A minibinder against a bacterial DUF2087 domain-containing protein

The surface that this binder covers on its target, a bacterial DUF2087 domain-containing protein, is highly charged. It runs from arginine-rich helices across a strand to an acidic loop.

Target sequence: MSELIDEFDGILRWPKKRSDKEIVVQWLSTKFDFDKKYSESEVNEIINQHHSFADIALLRRELISRKYMLRKDDGSQYWKIDQ

Starting binder, 94 residues: QSDLDKFLSIINERIEKFAGDGKLVKIDEKEYNKIIKLFPESQEKLNHPELYEEEDEENPYEELYYQELNVEYDDGKRKIFDMKEIVEEFLKNQ

Modelled complex:
């Protein structure tokens, strides 16, 4: 856990182990509110604030693919869902 | 018809179906090139699992499942295609 996520710097790297990938993406999902709809820019800003390896697009895709968030087909709106 | 050609045919069909009367004007080339690279890698993992036993993946297509493809049409609309749906369609047809 401490090798993956720092209290102040967020996710330190994209891990190789599948279980570790799930841990960091689940943790990242906690930074989003259920009652808010986000633009892609707002999602990117939150992701940028919570990781240190400069790959916003990867983490955004992981949030969608793992079903922590949904989005419109054109990427104009994102929202958090309860799996 | 190679498996890659069949896979790309599904992508192209979905791009054209969403276009309606519009025309595709842009594909994100970085995303497209990554998808083209990952597809044969996923097939090799499926066909030769003994060469990839050290990898921590449950599904040979797992990395491809997480990819997306951004396109733009001549009316200014943008569409994001999720590769998981396209891979699943390809696999149903095998």
């Amino acid at each position: 856990m401490s090798e993956l996520i720092d209290e102040f710097d967020g996710i330190l790297r994209w891990p190789k182990k599948r279980s570790d990938k799930e841990i960091v993406v689940q943790w990242l999902s906690t930074k989003f509110d259920f009652d808010k709809k986000y633009s892609e820019s707002e999602v990117n800003e939150i992701i940028n604030q919570h990781h240190s390896f400069a790959d916003i697009a990867l983490l955004r895709r992981e949030l969608i693919s793992r079903k922590y968030m949904l989005r419109k087909d054109d990427g104009s709106q994102y929202w958090k869902i309860d799996q | 018809q190679s498996d890659l050609d069949k896979f790309l045919s599904i992508i192209n069909e979905r791009i054209e179906k969403f276009a309606g009367d519009g025309k595709l004007v842009k594909i994100d080339e970085k995303e497209y090139n990554k998808i083209i690279k990952l597809f044969p890698e996923s097939q090799e993992k499926l066909n030769h699992p003994e060469l990839y036993e050290e990898e921590d993946e449950e599904n040979p297509y797992e990395e491809l499942y997480y990819q997306e493809l951004n396109v733009e049409y001549d009316d200014g609309k943008r569409k994001i295609f999720d590769m998981k749906e396209i891979v699943e369609e390809f696999l149903k047809n095998q």

The structures and effects on binding described here are computed, so they are plausible guesses and not measurements.

At the start, binder D56, E58 and E62 gather around target R18, and binder Y66 lies against the target helix carrying R61, E62, S65 and R66. Binder E68 pairs with target R60 and R71. The binder's second strand, from R78 to D82, follows the target's D73–D74 loop and also reaches its E40 and R71. Each candidate is made from the current lead, initially this design.

1. The predicted effect of R78N on binding is negative. Binder R78, on the second strand, forms a salt bridge with target E40 and rests against target D74. Asparagine is shorter and neutral, so it probably cannot replace that link, and the candidate has no reliable placement on the target. The starting design remains the current lead.

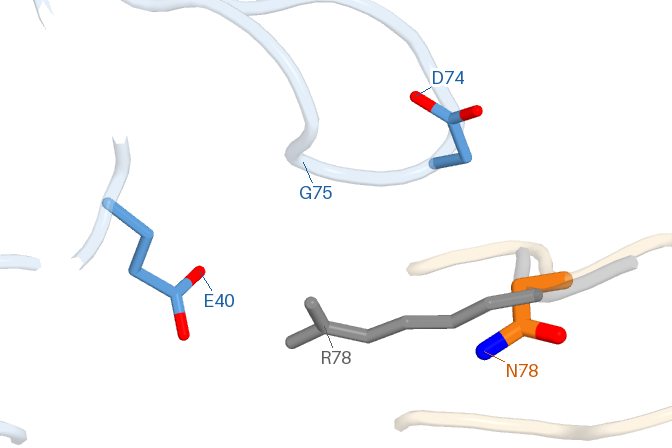
R78N is shown near target E40, D74 and G75, with the old side chain gray, the new one orange and target residues blue. Here and below, any dashes link polar atoms that lie close in one sampled model; only those that persist from model to model count as bonds in the text.

2. Should Y66H and E72F be made, recognition of the target is expected to improve greatly. On the fourth helix, histidine keeps the tyrosine's backbone hydrogen bond to target R61 and its packing against target E62, S65 and R66, while adding hydrogen bonds to E62 and S65. The smaller polar ring plausibly suits this patch better. Binder position 72, on the first strand, has no lasting target contact before or after, though its contribution cannot be separated. This candidate becomes the current lead.

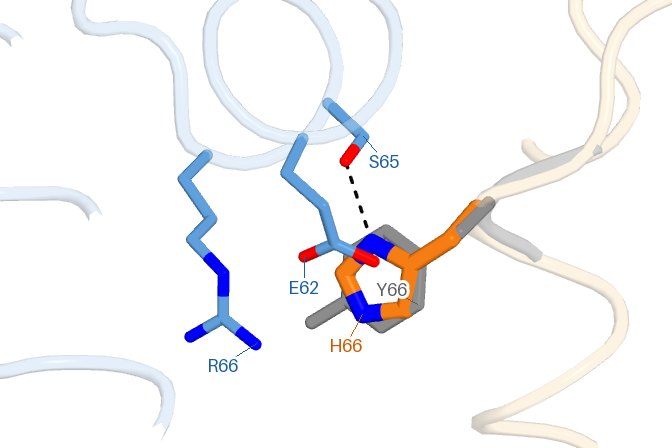
Y66H is shown with target E62, S65 and R66.

3. Looking at R78P with I80V, the predicted binding verdict is strongly unfavorable. In the current lead, R78 pairs with target E40 and hydrogen-bonds to the backbone of target D74. Binder I80 nestles against target R71 and D74 and shares a main-chain hydrogen bond with target D73. Proline removes the charge and may distort the strand, while valine offers less packing surface. No convincing complex emerges, and neither is kept.

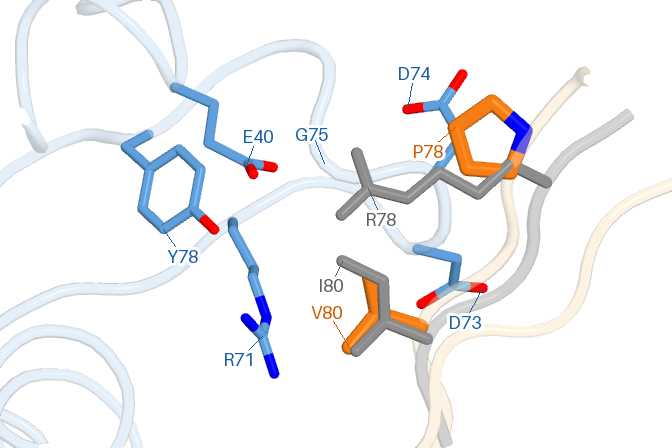
R78P and I80V are overlaid on the earlier pose, near target E40, R71, D73 and D74.

4. Relative to the current lead, the candidate with E58D, R78E and K79R is predicted to bind far worse. The original residues form salt bridges with target R18, E40 and D73, respectively, whereas the candidate's docking is uncertain. E58D and K79R preserve charge, so suspicion falls mainly on R78E, which would face target E40 with another acid.

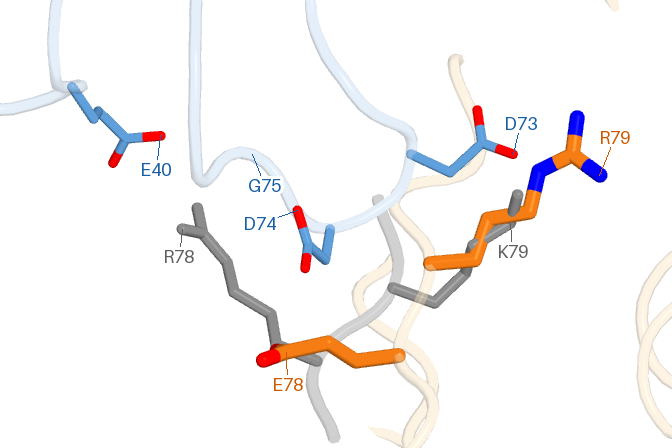
R78E and K79R are shown with target E40, D73, D74 and G75.

5. I80N, compared with the current lead, produces much looser predicted binding. The binder no longer settles into a dependable position. Asparagine could in principle keep the main-chain bond to target D73, so the likelier loss is isoleucine's nonpolar packing against target R71 and D74, perhaps along with its preference for a strand conformation.

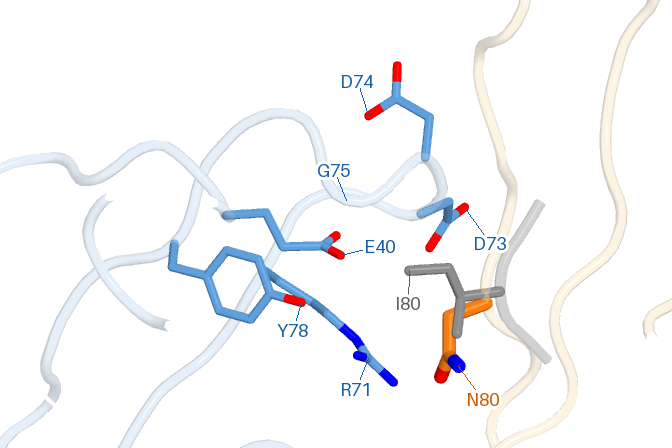
I80N is overlaid on the earlier pose, near target R71, D73, D74 and Y78.

6. The computed effect of R78K on binding is strongly negative. Lysine still leans on target D74, but the hydrogen bond to that residue's backbone and the salt bridge to target E40 are gone. Positive charge alone is apparently insufficient: arginine's longer reach and broad guanidinium group probably let it engage these partners together.

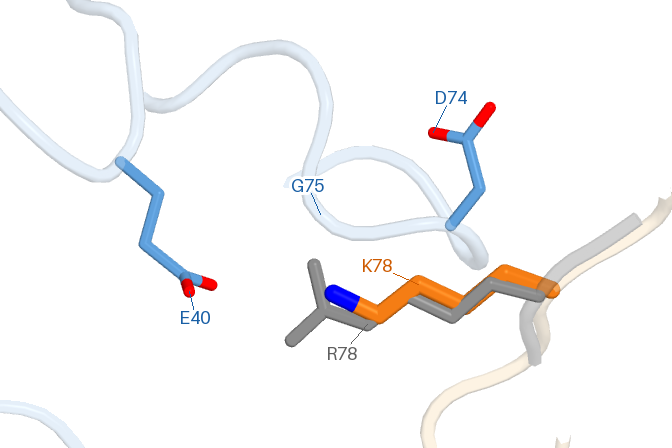
R78K is shown with target E40, D74 and G75.

7. Should Q67F and I80Q be made, recognition is expected to deteriorate sharply. Binder Q67, in a loop, only grazes target R61, whereas I80 is seated against target R71 and D74. The candidate yields no trustworthy arrangement. A polar amide at position 80 recalls I80N and is the likelier cause, although the phenylalanine may contribute.

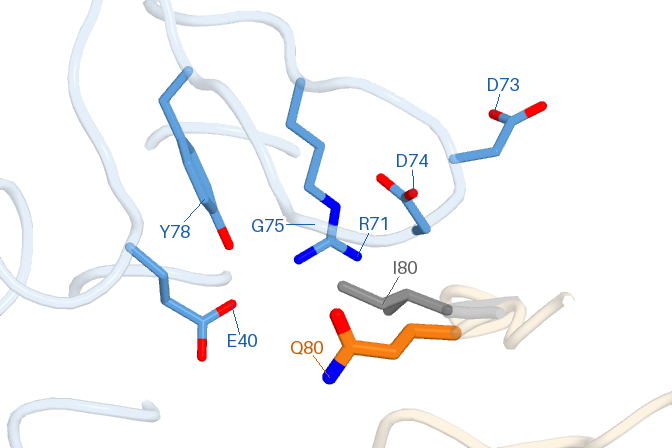
I80Q is shown with target R71, D73, D74 and Y78.

8. Looking at E57K, Y65L and D82E, the modelled binding verdict is favorable. Binder position 57 gives up a glancing contact with target R18, position 65 still just brushes target S65, and the longer acid at 82 keeps the salt bridge to target R71. Elsewhere, binder E55 and N59 gain backbone hydrogen bonds to target R18, and E55 also lies against it. The region around the third helix may be better seated, but no single substitution can take the credit. All three enter the current lead.

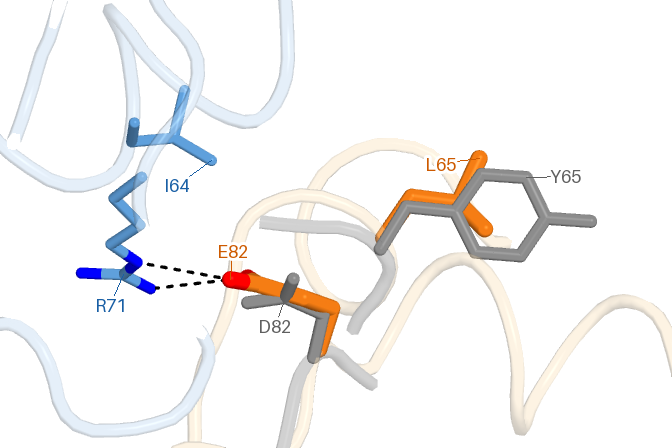
D82E and Y65L are shown with target I64 and R71.

9. Relative to the current lead, the combination of E55N, I80L and E82Q is predicted to bind far worse. It removes the acid beside target R18, reshapes the side chain against target R71 and D74, and neutralizes a salt-bridge partner of R71. With no well-defined complex to inspect, we cannot say whether leucine alone would be tolerated.

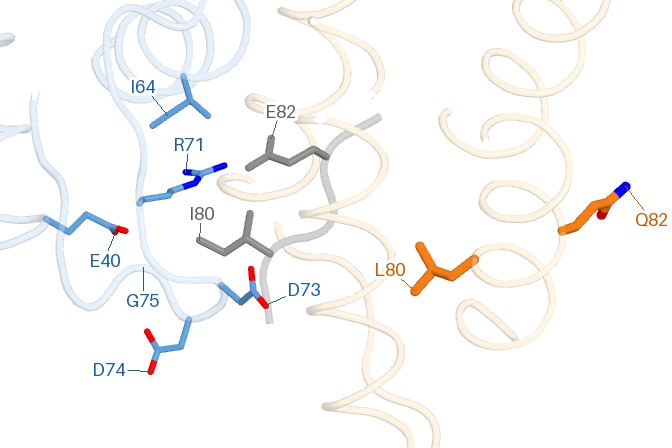
I80L and E82Q are overlaid on the earlier pose, near target I64, R71, D73 and D74.

10. H66E, compared with the current lead, produces much looser computed binding. Glutamate keeps the backbone bond to target R61 and gains a salt bridge to target R66, but it loses contact with target S65 and puts negative charge beside target E62. At target R18, the binder's own E62 gains a salt bridge while its N59 loses a backbone bond. Repulsion and the loss of the ring's fit seem to outweigh the new ion pairs.

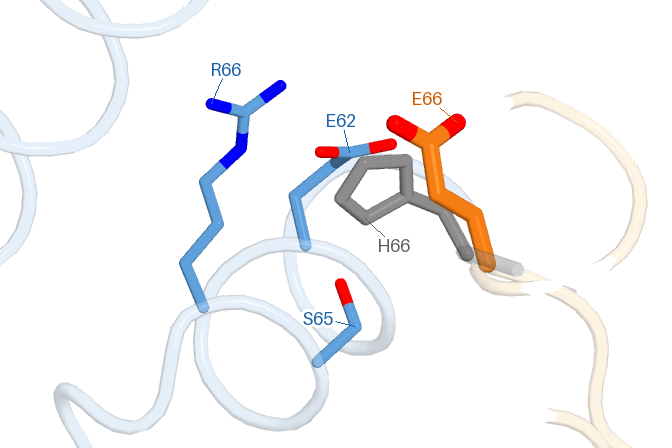
H66E is shown with target E62, S65 and R66.

11. The predicted effect of K79E on binding is about neutral. On the second strand, a salt bridge to target D73 gives way to neighboring like charges, while binder E63 picks up a salt bridge to target K21. The gain may offset the loss, or the original pair may be worth little. The current lead keeps K79.

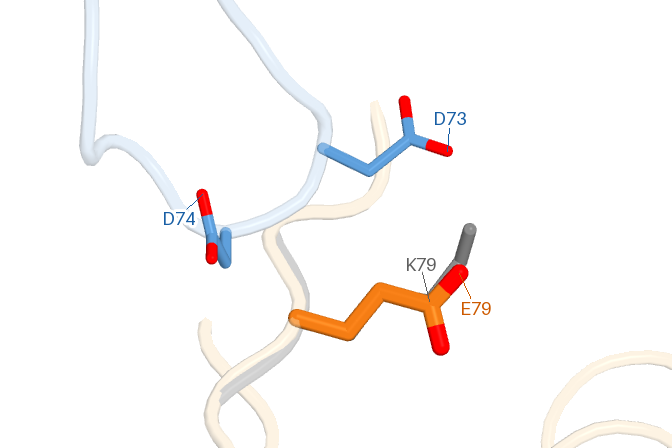
K79E is shown with target D73 and D74.

12. Should I80Q and E82W be made, recognition is expected to deteriorate severely. Both original residues engage target R71, isoleucine by packing and glutamate by charge. Glutamine makes the first site polar, and tryptophan replaces the acid with a bulky neutral ring. Either could explain why the candidate finds no clear binding position.

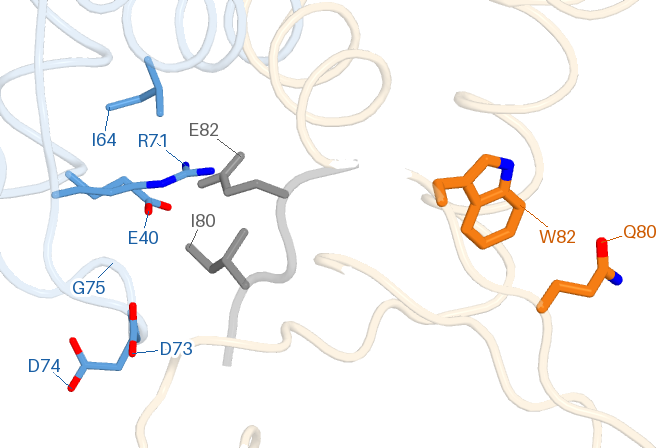
I80Q and E82W are overlaid on the earlier pose, near target I64, R71, D73 and D74.

13. Looking at E55R, K79E and I80V, the computed binding verdict is strongly unfavorable. The binder's placement becomes unreliable. Since K79E alone changes little, the likelier causes are an arginine facing target R18 where an acid lay, and valine's reduced reach toward target R71 and D74.

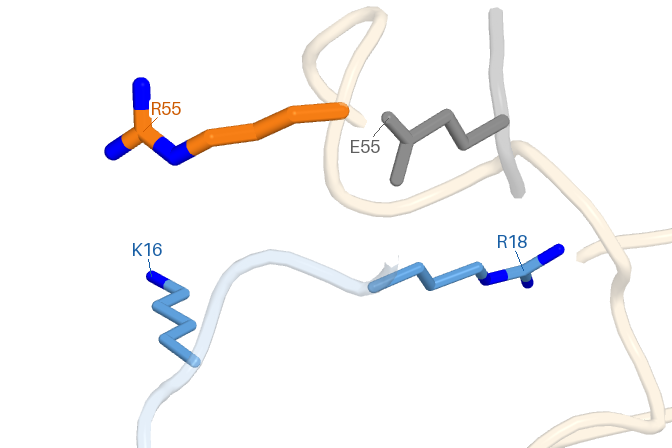
E55R is overlaid on the earlier pose, near target K16 and R18.

14. Relative to the current lead, E55Y with R78N is predicted to bind much worse. Tyrosine removes the negative charge beside target R18, asparagine removes the partner of target E40, and no credible docking remains. R78N is already harmful alone in the first candidate, so it probably accounts for at least part of this loss.

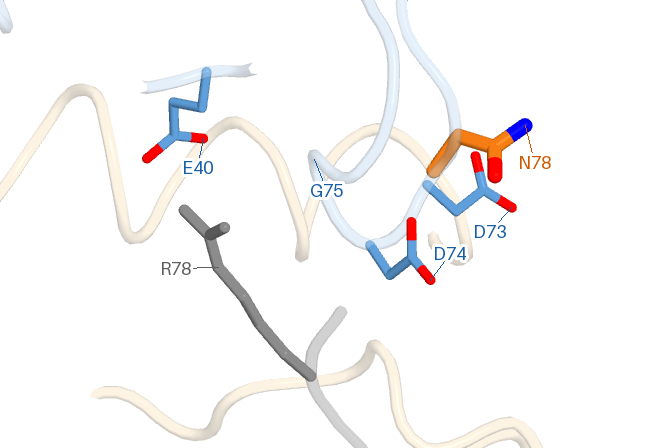
R78N is overlaid on the earlier pose, near target E40, D73, D74 and G75.

15. E55D, E62R and R78Y, compared with the current lead, produce far looser predicted binding. Binder E55 and E62 both lie against target R18, and the substitutions shorten one and reverse the other's charge. Tyrosine at 78 offers bulk but cannot form the salt bridge to target E40. The complex is too uncertain to separate these effects.

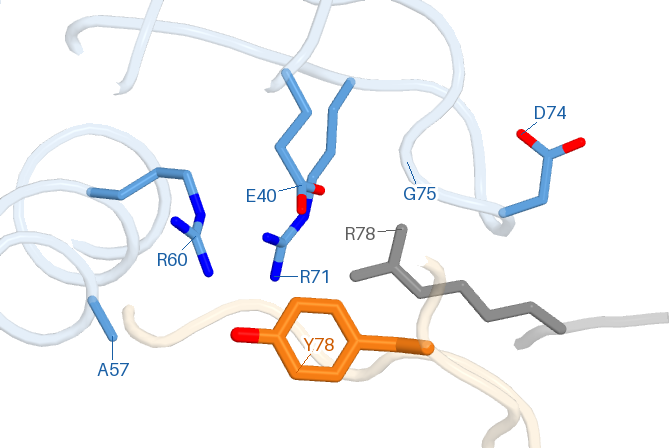
R78Y is overlaid on the earlier pose, near target E40, R60, R71 and D74.

16. The modelled effect of P40L on binding is positive. Binder position 40, in the second helix, makes no persistent target contact as proline or leucine, so direct contacts do not explain the gain. Leucine suits a helix better and may adjust the fold, which would fit the new salt bridge between binder E63 and target R18. This candidate becomes the current lead.

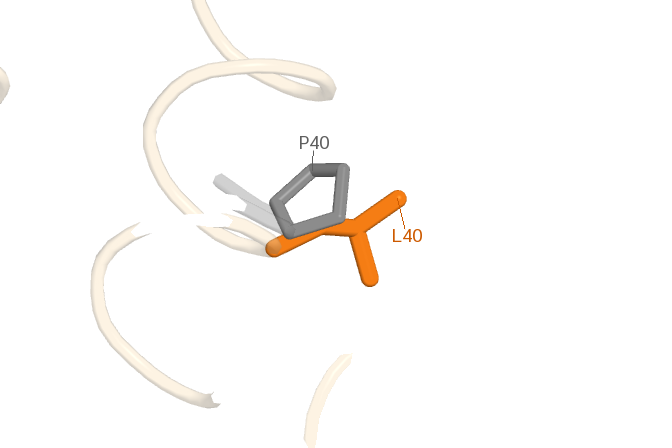
P40L is shown with no target residue close enough to be drawn.

17. Should F18Y be made, recognition is expected to continue essentially unaltered. Binder F18, in the first helix, has no stable contact with the target, and tyrosine only skims target D73. The added hydroxyl seems too peripheral to matter, and the current lead keeps F18.

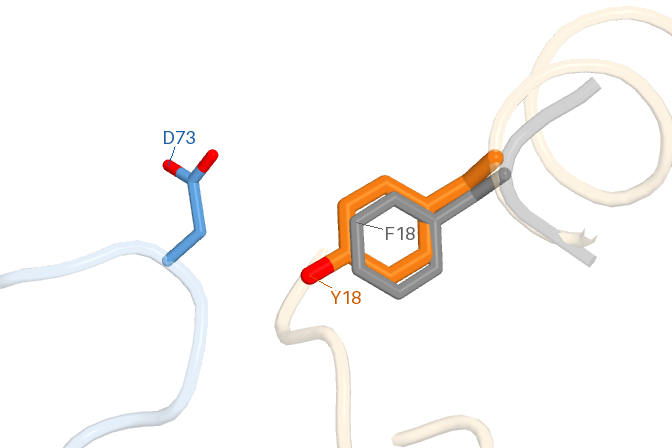
F18Y is shown with target D73.

The best design overall is candidate 16, which carries P40L, E57K, Y65L, Y66H, E72F and D82E. It is predicted to bind far better than the start, with a confidently modelled interface.

Final binder sequence: QSDLDKFLSIINERIEKFAGDGKLVKIDEKEYNKIIKLFLESQEKLNHPELYEEEDKENPYEELLHQELNVFYDDGKRKIFEMKEIVEEFLKNQ

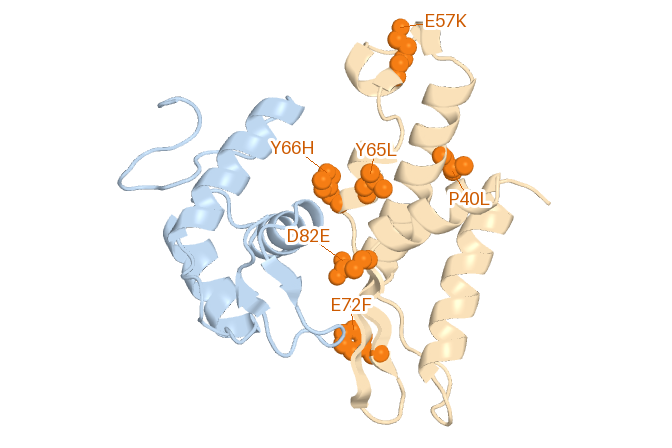
The whole final complex is shown with the target pale blue, the binder pale orange and side chains that differ from the start as orange spheres.

On this target, the predictions favor a binder strand with arginine at 78, linking target E40 to the D74 backbone, and isoleucine at 80, lying against target R71 and D74. At binder position 66 they favor histidine, a polar ring that fits against the target helix and hydrogen-bonds to its S65. The favored design also meets target arginines with acids: binder E68 and E82 pair with R71, and binder E55, D56 and E63 with R18, although none of these is tested alone. Away from the interface, leucine is preferred to proline at binder position 40, while binder positions 18 and 79 tolerate the single substitutions tried.

The predictions argue against placing an acid at binder position 66, beside target E62, and most consistently against disturbing binder R78 or I80. Every candidate that changes either is predicted to bind worse, even when the only substitution is arginine to lysine.